The target is an HNH endonuclease, or possibly one domain of it: MNEDIRNDRVKYCKYCEKSKPLDEFPSTYQKKKDGTVSRSNRCKTCTTEYARAYKEKYYQNNKAEVIARGKRRREADVEKAREYQRDYYRRNKDKIKEQYKKYSSSDKGMEARRKATKKYKDSEEGKKKERARNALNKAIRDGKLEKPTTCSICMSEGQIEGHHEDYDKPLEVIWVCKTCHENIHHFNEGHESI

We start from this 85-residue minibinder: DDDDDNDKLQEKLIEFFIRLIFKIGNFIADEEADPNGDPEIIFEARELLKAVKKAENKFLDTGNLVQASKDALELLQEFFDIIDR

Co-folded model of the target and the binder:
Amino acid sequence: MNEDIRNDRVKYCKYCEKSKPLDEFPSTYQKKKDGTVSRSNRCKTCTTEYARAYKEKYYQNNKAEVIARGKRRREADVEKAREYQRDYYRRNKDKIKEQYKKYSSSDKGMEARRKATKKYKDSEEGKKKERARNALNKAIRDGKLEKPTTCSICMSEGQIEGHHEDYDKPLEVIWVCKTCHENIHHFNEGHESI
Amino acid sequence: DDDDDNDKLQEKLIEFFIRLIFKIGNFIADEEADPNGDPEIIFEARELLKAVKKAENKFLDTGNLVQASKDALELLQEFFDIIDR
Repeated sequence: MNEDIRNDRVKYCKYCEKSKPLDEFPSTYQKKKDGTVSRSNRCKTCTTEYARAYKEKYYQNNKAEVIARGKRRREADVEKAREYQRDYYRRNKDKIKEQYKKYSSSDKGMEARRKATKKYKDSEEGKKKERARNALNKAIRDGKLEKPTTCSICMSEGQIEGHHEDYDKPLEVIWVCKTCHENIHHFNEGHESI
Repeated sequence: DDDDDNDKLQEKLIEFFIRLIFKIGNFIADEEADPNGDPEIIFEARELLKAVKKAENKFLDTGNLVQASKDALELLQEFFDIIDR
């Protein structure tokens, strides 16, 4: 609550075009030639508005760079958090294993794990996929199907996986490396089937 | 007019604090994005940013051109000291 300060002296602010009490014009601490200390010629309200307007203009003139730097910082924060978590697991590997072992062997942990596994396996989609994978693995074990060492997409040598386009045809697979297999899944997740 | 000179100095000081705040903020963001970024430098830069914002607010509250000019020089030198590390 502002009290009305009666002041016989007023000063004109050309920026808002109003005459205001002298105390709205703070001392600049600069001395005039006559030995008196000068006061601001812009009232405090107009000074604050100048600062606000300049800040807004500066942001608008540099907006793309402000946005880009914010994005880079958020992306770096995510990676630092991931590295911190990896480092934490390395330093505390045995402790975390023991805590998980206690939970996973508890009645609650075993029930939670049993429910999650059963829910997926009982779904129609999970059953079809599991049957297809089992049939493929059996065919490889029995020598009826030979797993190549080269990815069909990128031609890289290494660990090769069978990707099913149709789980109703369990031996019809595209042989791909792990990287290409992950790319196929990402593409399929971003596109709906007919 | 001598009054116009004070208005221009006031404007230059306001603009300086705002630009310095922006430059320190960009420096912090770049240092945080650098895989080799130094957490101690980031901390010092964040403390300096607080000090510059405080100096800006003090100037807007007091109108003291002499003190604001001294603060601006000192804070700029502190920023250069951080950059040179």

The site runs from target loops carrying K14, Y15, T28, N41 and R42, along a helical surface with Y50, A51, Y54 and Y58, to the positively charged R69, R72 and R73. The binder lays its first helix along this stretch, while its L65 and V66 meet the loop around T28.

Every structure and binding effect described here is predicted by computation rather than measured. Each candidate adds swaps to the current lead, initially the starting design, and is compared with it.

## Candidate 1: D3A/E11P

In the binder's first helix, D3 rests against target N41, while E11 forms a salt bridge with R42 and lies against Y50. With both swapped, the candidate is far inferior by the score.

P11 keeps the Y50 contact but loses R42, and the binder's D4 and L65 lose their holds on K14 and T28. Proline removes a charge and lacks the backbone hydrogen a helix needs, so it is the likelier culprit, though D3A may contribute.

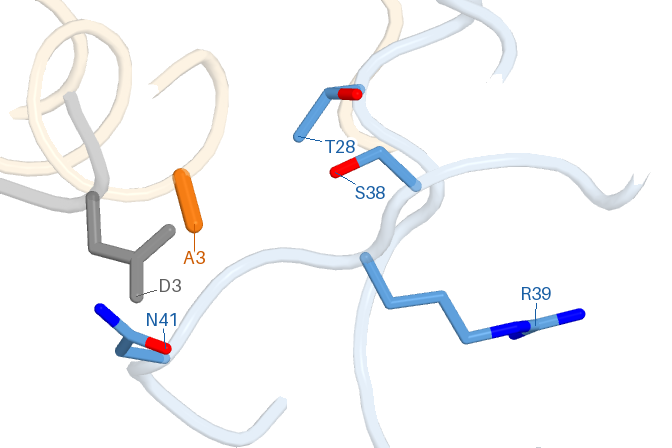
D3A near target T28, S38, R39 and N41, with the old side chain gray, the new one orange and the target's residues blue. These views use one predicted model apiece and draw its polar contacts as dashes; the text follows the consensus of the predictions, so the two can differ.

## Candidate 2: L9G/L65G

Binder L9 has no lasting target contact. L65, in the third helix, sits against target T28 and Q30 and shares a backbone hydrogen bond with T28. The result is expected to be a weaker binder.

The pose shifts, and G65 bonds to S27 instead. Losing leucine's bulk probably loosens the fit, and either glycine could destabilize its helix.

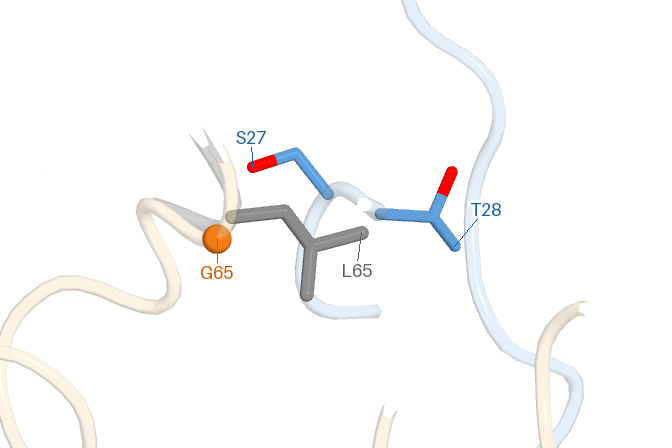
L65G beside target S27 and T28, with the old binder overlaid on the new pose.

## Candidate 3: E56L/D61E

Both swaps fall in the binder's second helix, where E56 has no steady partner and D61 only grazes target K44. The score is essentially unchanged.

Neither new residue engages the target, which suggests little is at stake here. The starting design remains the current lead.

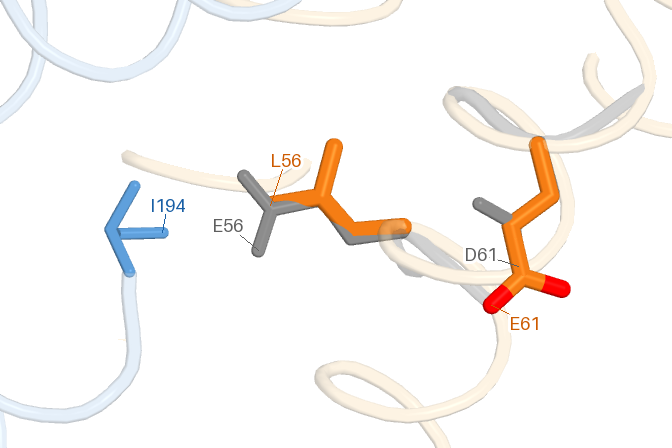
D61E and E56L with target I194, the old binder overlaid on the new pose.

## Candidate 4: A33G/E56F

Binder A33 ends the first helix against target R72, and E56 is unengaged. Predicted binding stays about the same.

G33 merely brushes R73, and F56 brushes A51. Alanine's small contact seems dispensable, and neither swap is kept.

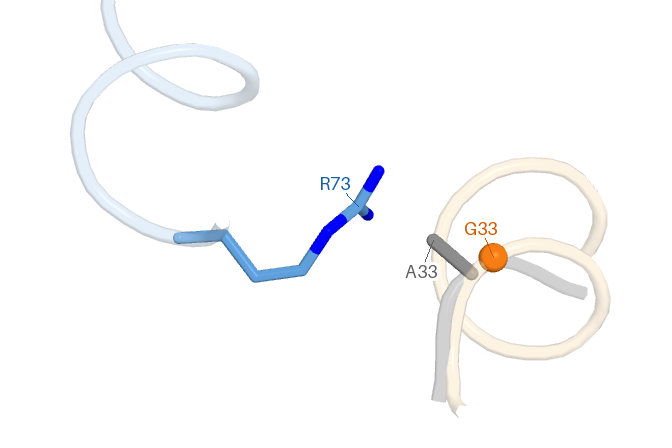
A33G near target R73, with the old binder overlaid on the new pose.

## Candidate 5: Q77K/F80M

Q77 and F80 belong to the binder's third helix and make no steady target contact. This candidate scores level with the current lead.

The replacements also stay clear of the target, which probably explains the tie, and both are set aside.

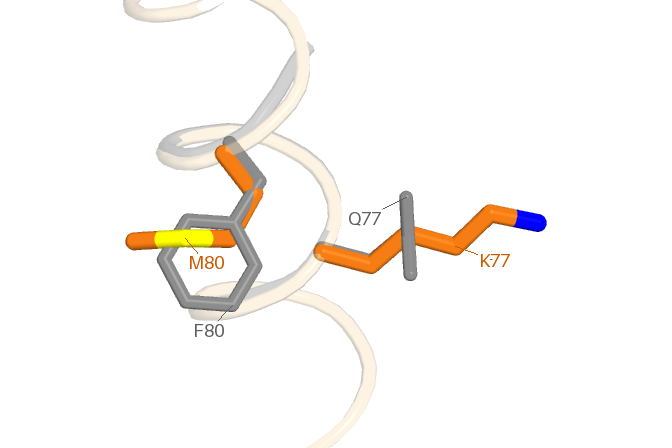
Q77K and F80M, with no target residue close enough to draw.

## Candidate 6: D4E/Q10H

Binder D4 makes a salt bridge with target K14, and Q10 hydrogen-bonds to R42 and T47. We expect a much weaker binder from this pair.

All those interactions disappear. Glutamate keeps the charge but is longer, and histidine's ring cannot copy glutamine's flexible amide. Precise geometry appears to matter, although we cannot divide the blame.

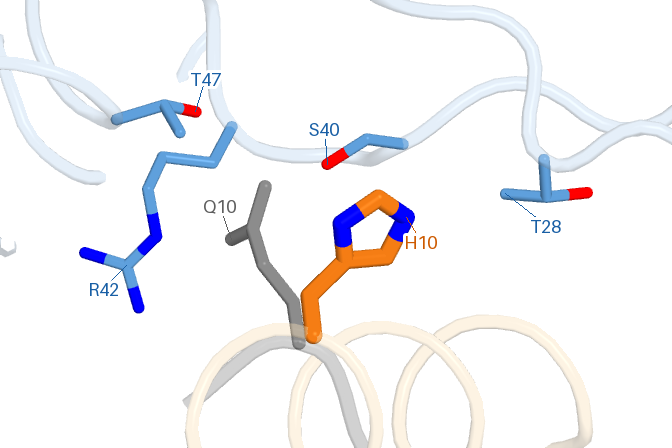
Q10H among target T28, S40, R42 and T47.

## Candidate 7: R19Y/L65K

Binder R19 lies against target Y58, while L65 holds the T28 loop. By the score, the candidate is markedly inferior.

Y19 and K65 hardly reach Y58 and T28, the backbone bond to the loop goes, and binder Q10 loses its bond to R42. Loosening separate parts of the interface together may explain the large drop.

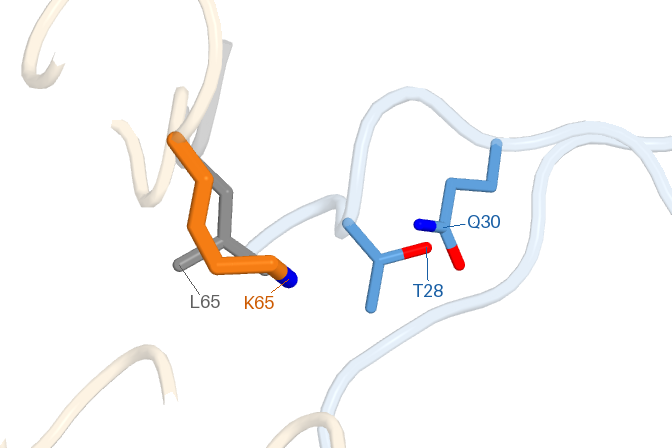
L65K beside target T28 and Q30.

## Candidate 8: D3E/D7R

Binder D3 touches target N41, and D7 both nestles against Y15 and hydrogen-bonds to it. This is expected to be a far weaker binder.

No reliable pose emerges, so its contacts are unknown. Plausibly, arginine is repelled where aspartate suited the positive surroundings of target K14 and R42.

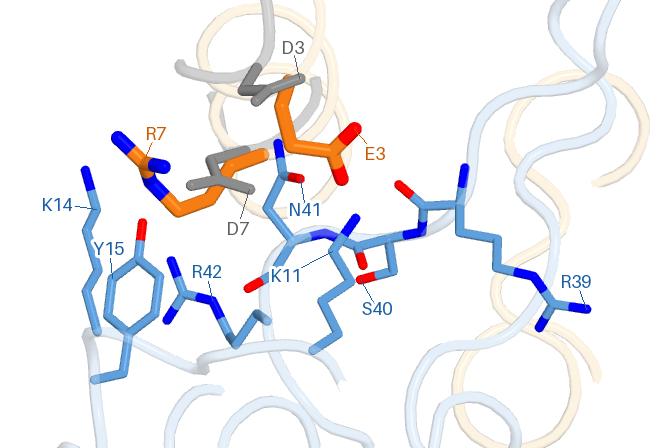
D3E and D7R overlaid on the earlier design's pose, near target K11, K14, Y15, R39, S40, N41 and R42.

## Candidate 9: D3Q/E11I

These swaps replace the binder's D3, beside target N41, and E11, the partner of R42 and Y50. The candidate comes out inferior by the score.

I11 still touches R42 and Y50 but cannot form a salt bridge. The pose shifts, and bridges to K14, R72 and R73 also break. Together with E11P, this suggests that position 11 needs its charge, though D3 changes both times.

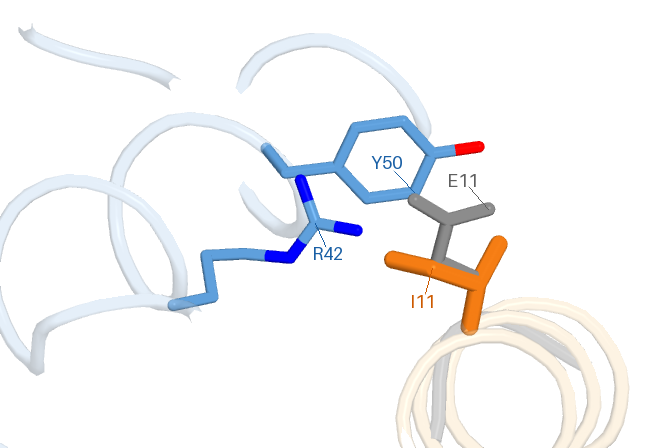
E11I against target R42 and Y50, with the old binder overlaid on the new pose.

## Candidate 10: E15R/L65H

Binder E15 hydrogen-bonds to target Y50 and leans on Y54, and L65 meets T28 and Q30. Weaker binding is predicted, despite new salt bridges from binder D3 to target K11 and K32.

R15 preserves glutamate's contacts, whereas H65 touches T28 but loses Q30 and the backbone bond. That points toward position 65, although adding positive charge near a basic target could also hurt.

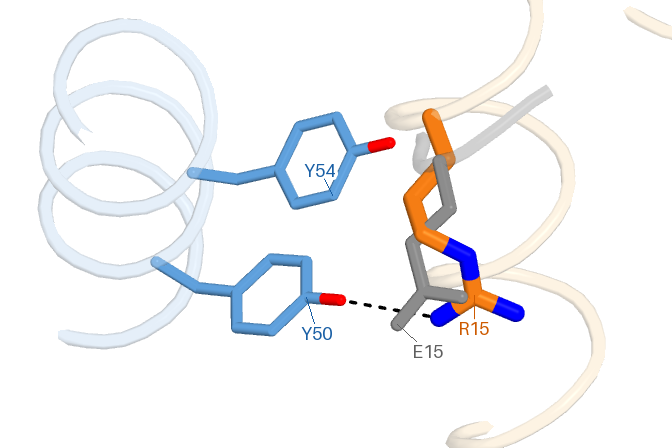
E15R against target Y50 and Y54.

## Candidate 11: A33V/N57S

Binder A33 touches target R72, while N57, in the second helix, has no steady partner. The candidate is superior by the score and becomes the current lead, with both swaps carried forward.

V33 settles against R73 and A76, and S57 remains unengaged. Since glycine at 33 made little difference, the gain may come from valine covering nonpolar surface that smaller residues miss. Its effect is not isolated, however.

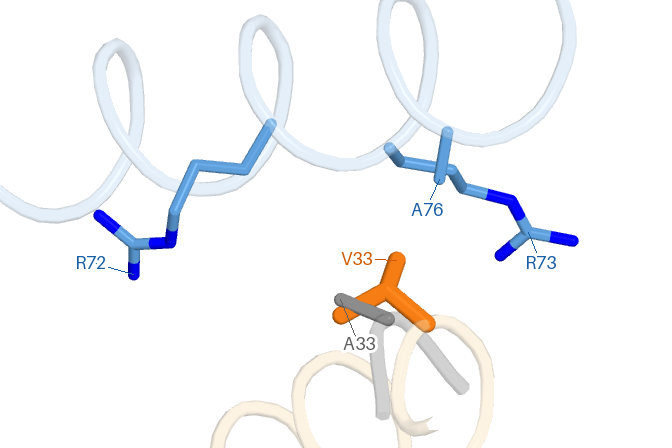
A33V near target R72, R73 and A76.

## Candidate 12: N6D/A29I

In the current lead, N6 hydrogen-bonds to target S38, and A29 only skims R69. Swapping them gives what is expected to be a stronger binder, and this becomes the current lead.

D6 keeps the S38 bond and adds negative charge near basic loops. I29 fits against R69 and R73, probably using the hydrocarbon stems of these arginines, and binder R19 gains contact with Y54. Either swap could account for the improvement.

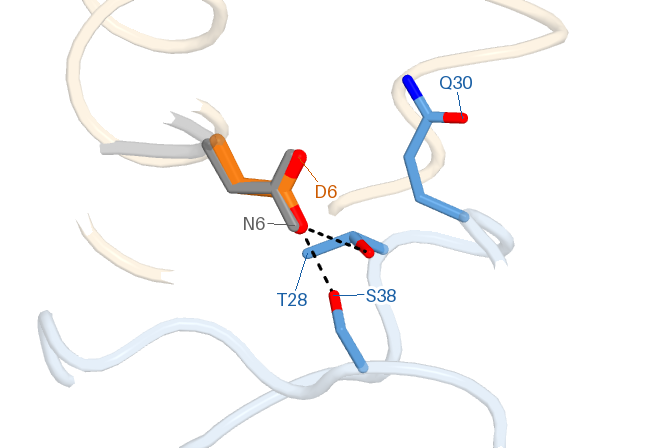
N6D near target T28, Q30 and S38.

## Candidate 13: E31A/R46K

Binder E31 has no steady target contact, while R46 sits close to the like charge of target R73. The score hardly moves.

Neither replacement engages the target. The close approach to R73 disappears, but it apparently costs little, and the current lead stands.

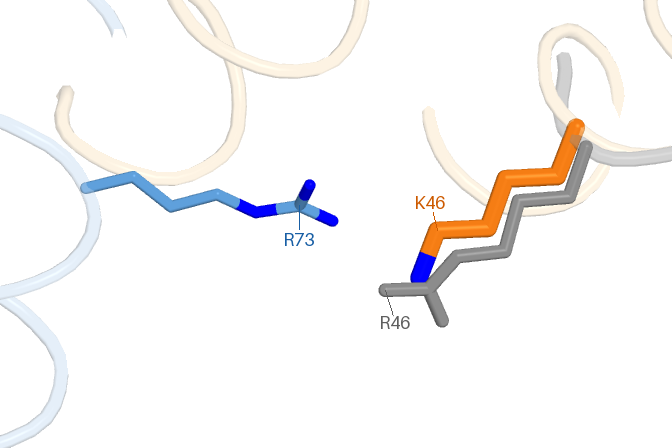
R46K near target R73.

## Candidate 14: I18E/L65S

Binder I18 is tucked against target A51, Y54 and K55, and L65 holds the T28 loop. The model expects a weaker binder.

E18 keeps Y54 and K55 but loses A51, S65 lets go of the loop, and binder Q10 loses its bond to R42. Polar side chains seem poor substitutes for these hydrophobic ones, though their separate costs are unknown.

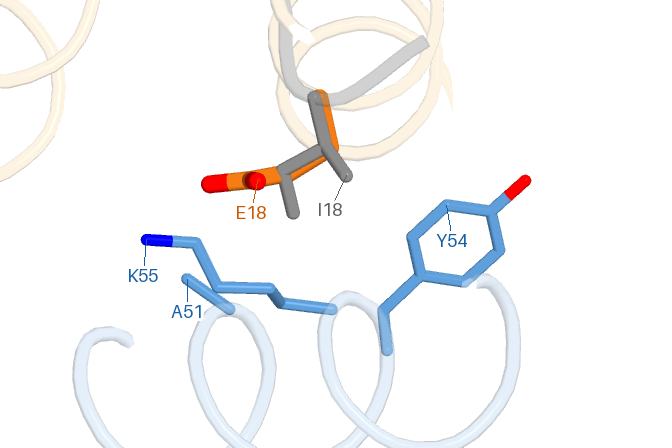
I18E near target A51, Y54 and K55.

## Candidate 15: I41V/E44Q

I41 and E44, in the binder's second helix, have no lasting target contacts. By the score, the candidate is neither superior nor inferior.

The new residues are equally detached, and binder R19 loses its Y54 contact without evident cost. Neither swap is kept.

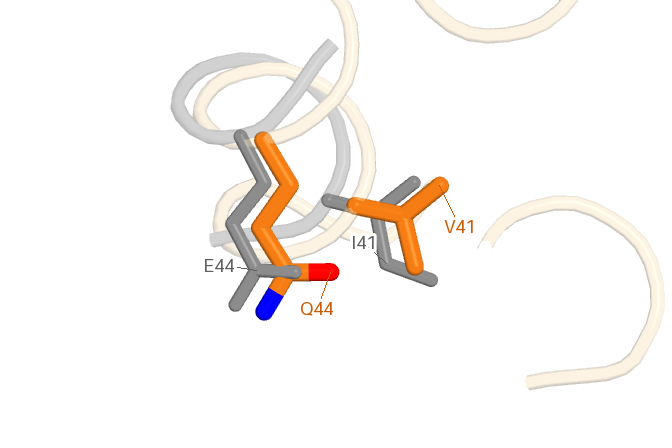
I41V and E44Q, with no target residue near enough to show.

## What this target wants

The best design is candidate 12, which carries N6D/A29I/A33V/N57S, has a confidently predicted interface and is expected to bind more strongly than the start: DDDDDDDKLQEKLIEFFIRLIFKIGNFIIDEEVDPNGDPEIIFEARELLKAVKKAESKFLDTGNLVQASKDALELLQEFFDIIDR

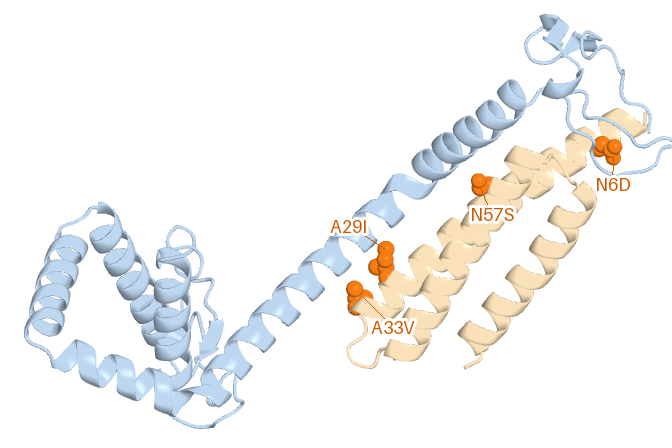
The whole final complex, with the target pale blue, the binder pale orange and the side chains that differ from the start as orange spheres.

The predictions favor a first helix that begins acidic and polar: D4 for target K14, D6 for S38, D7 for Y15, Q10 for R42 and T47, and E11 for R42. In its middle, hydrophobic I14, I18 and F22 cover the target's A51 and tyrosines, supported by E15 and R19. At its far end, branched I29 and V33 meet R69, R73 and A76, while D30 and E32 pair with the arginines.

In the third helix, the predictions favor leucine at 65, since every candidate replacing it fares worse. Swaps at positions with little target contact generally change little. Because all swaps come in pairs, single-residue lessons remain inferences, but the pattern argues against proline within the first helix, removing or reversing its negative charges, disturbing the fit of D4 and Q10, and putting polar residues at 18 or 65.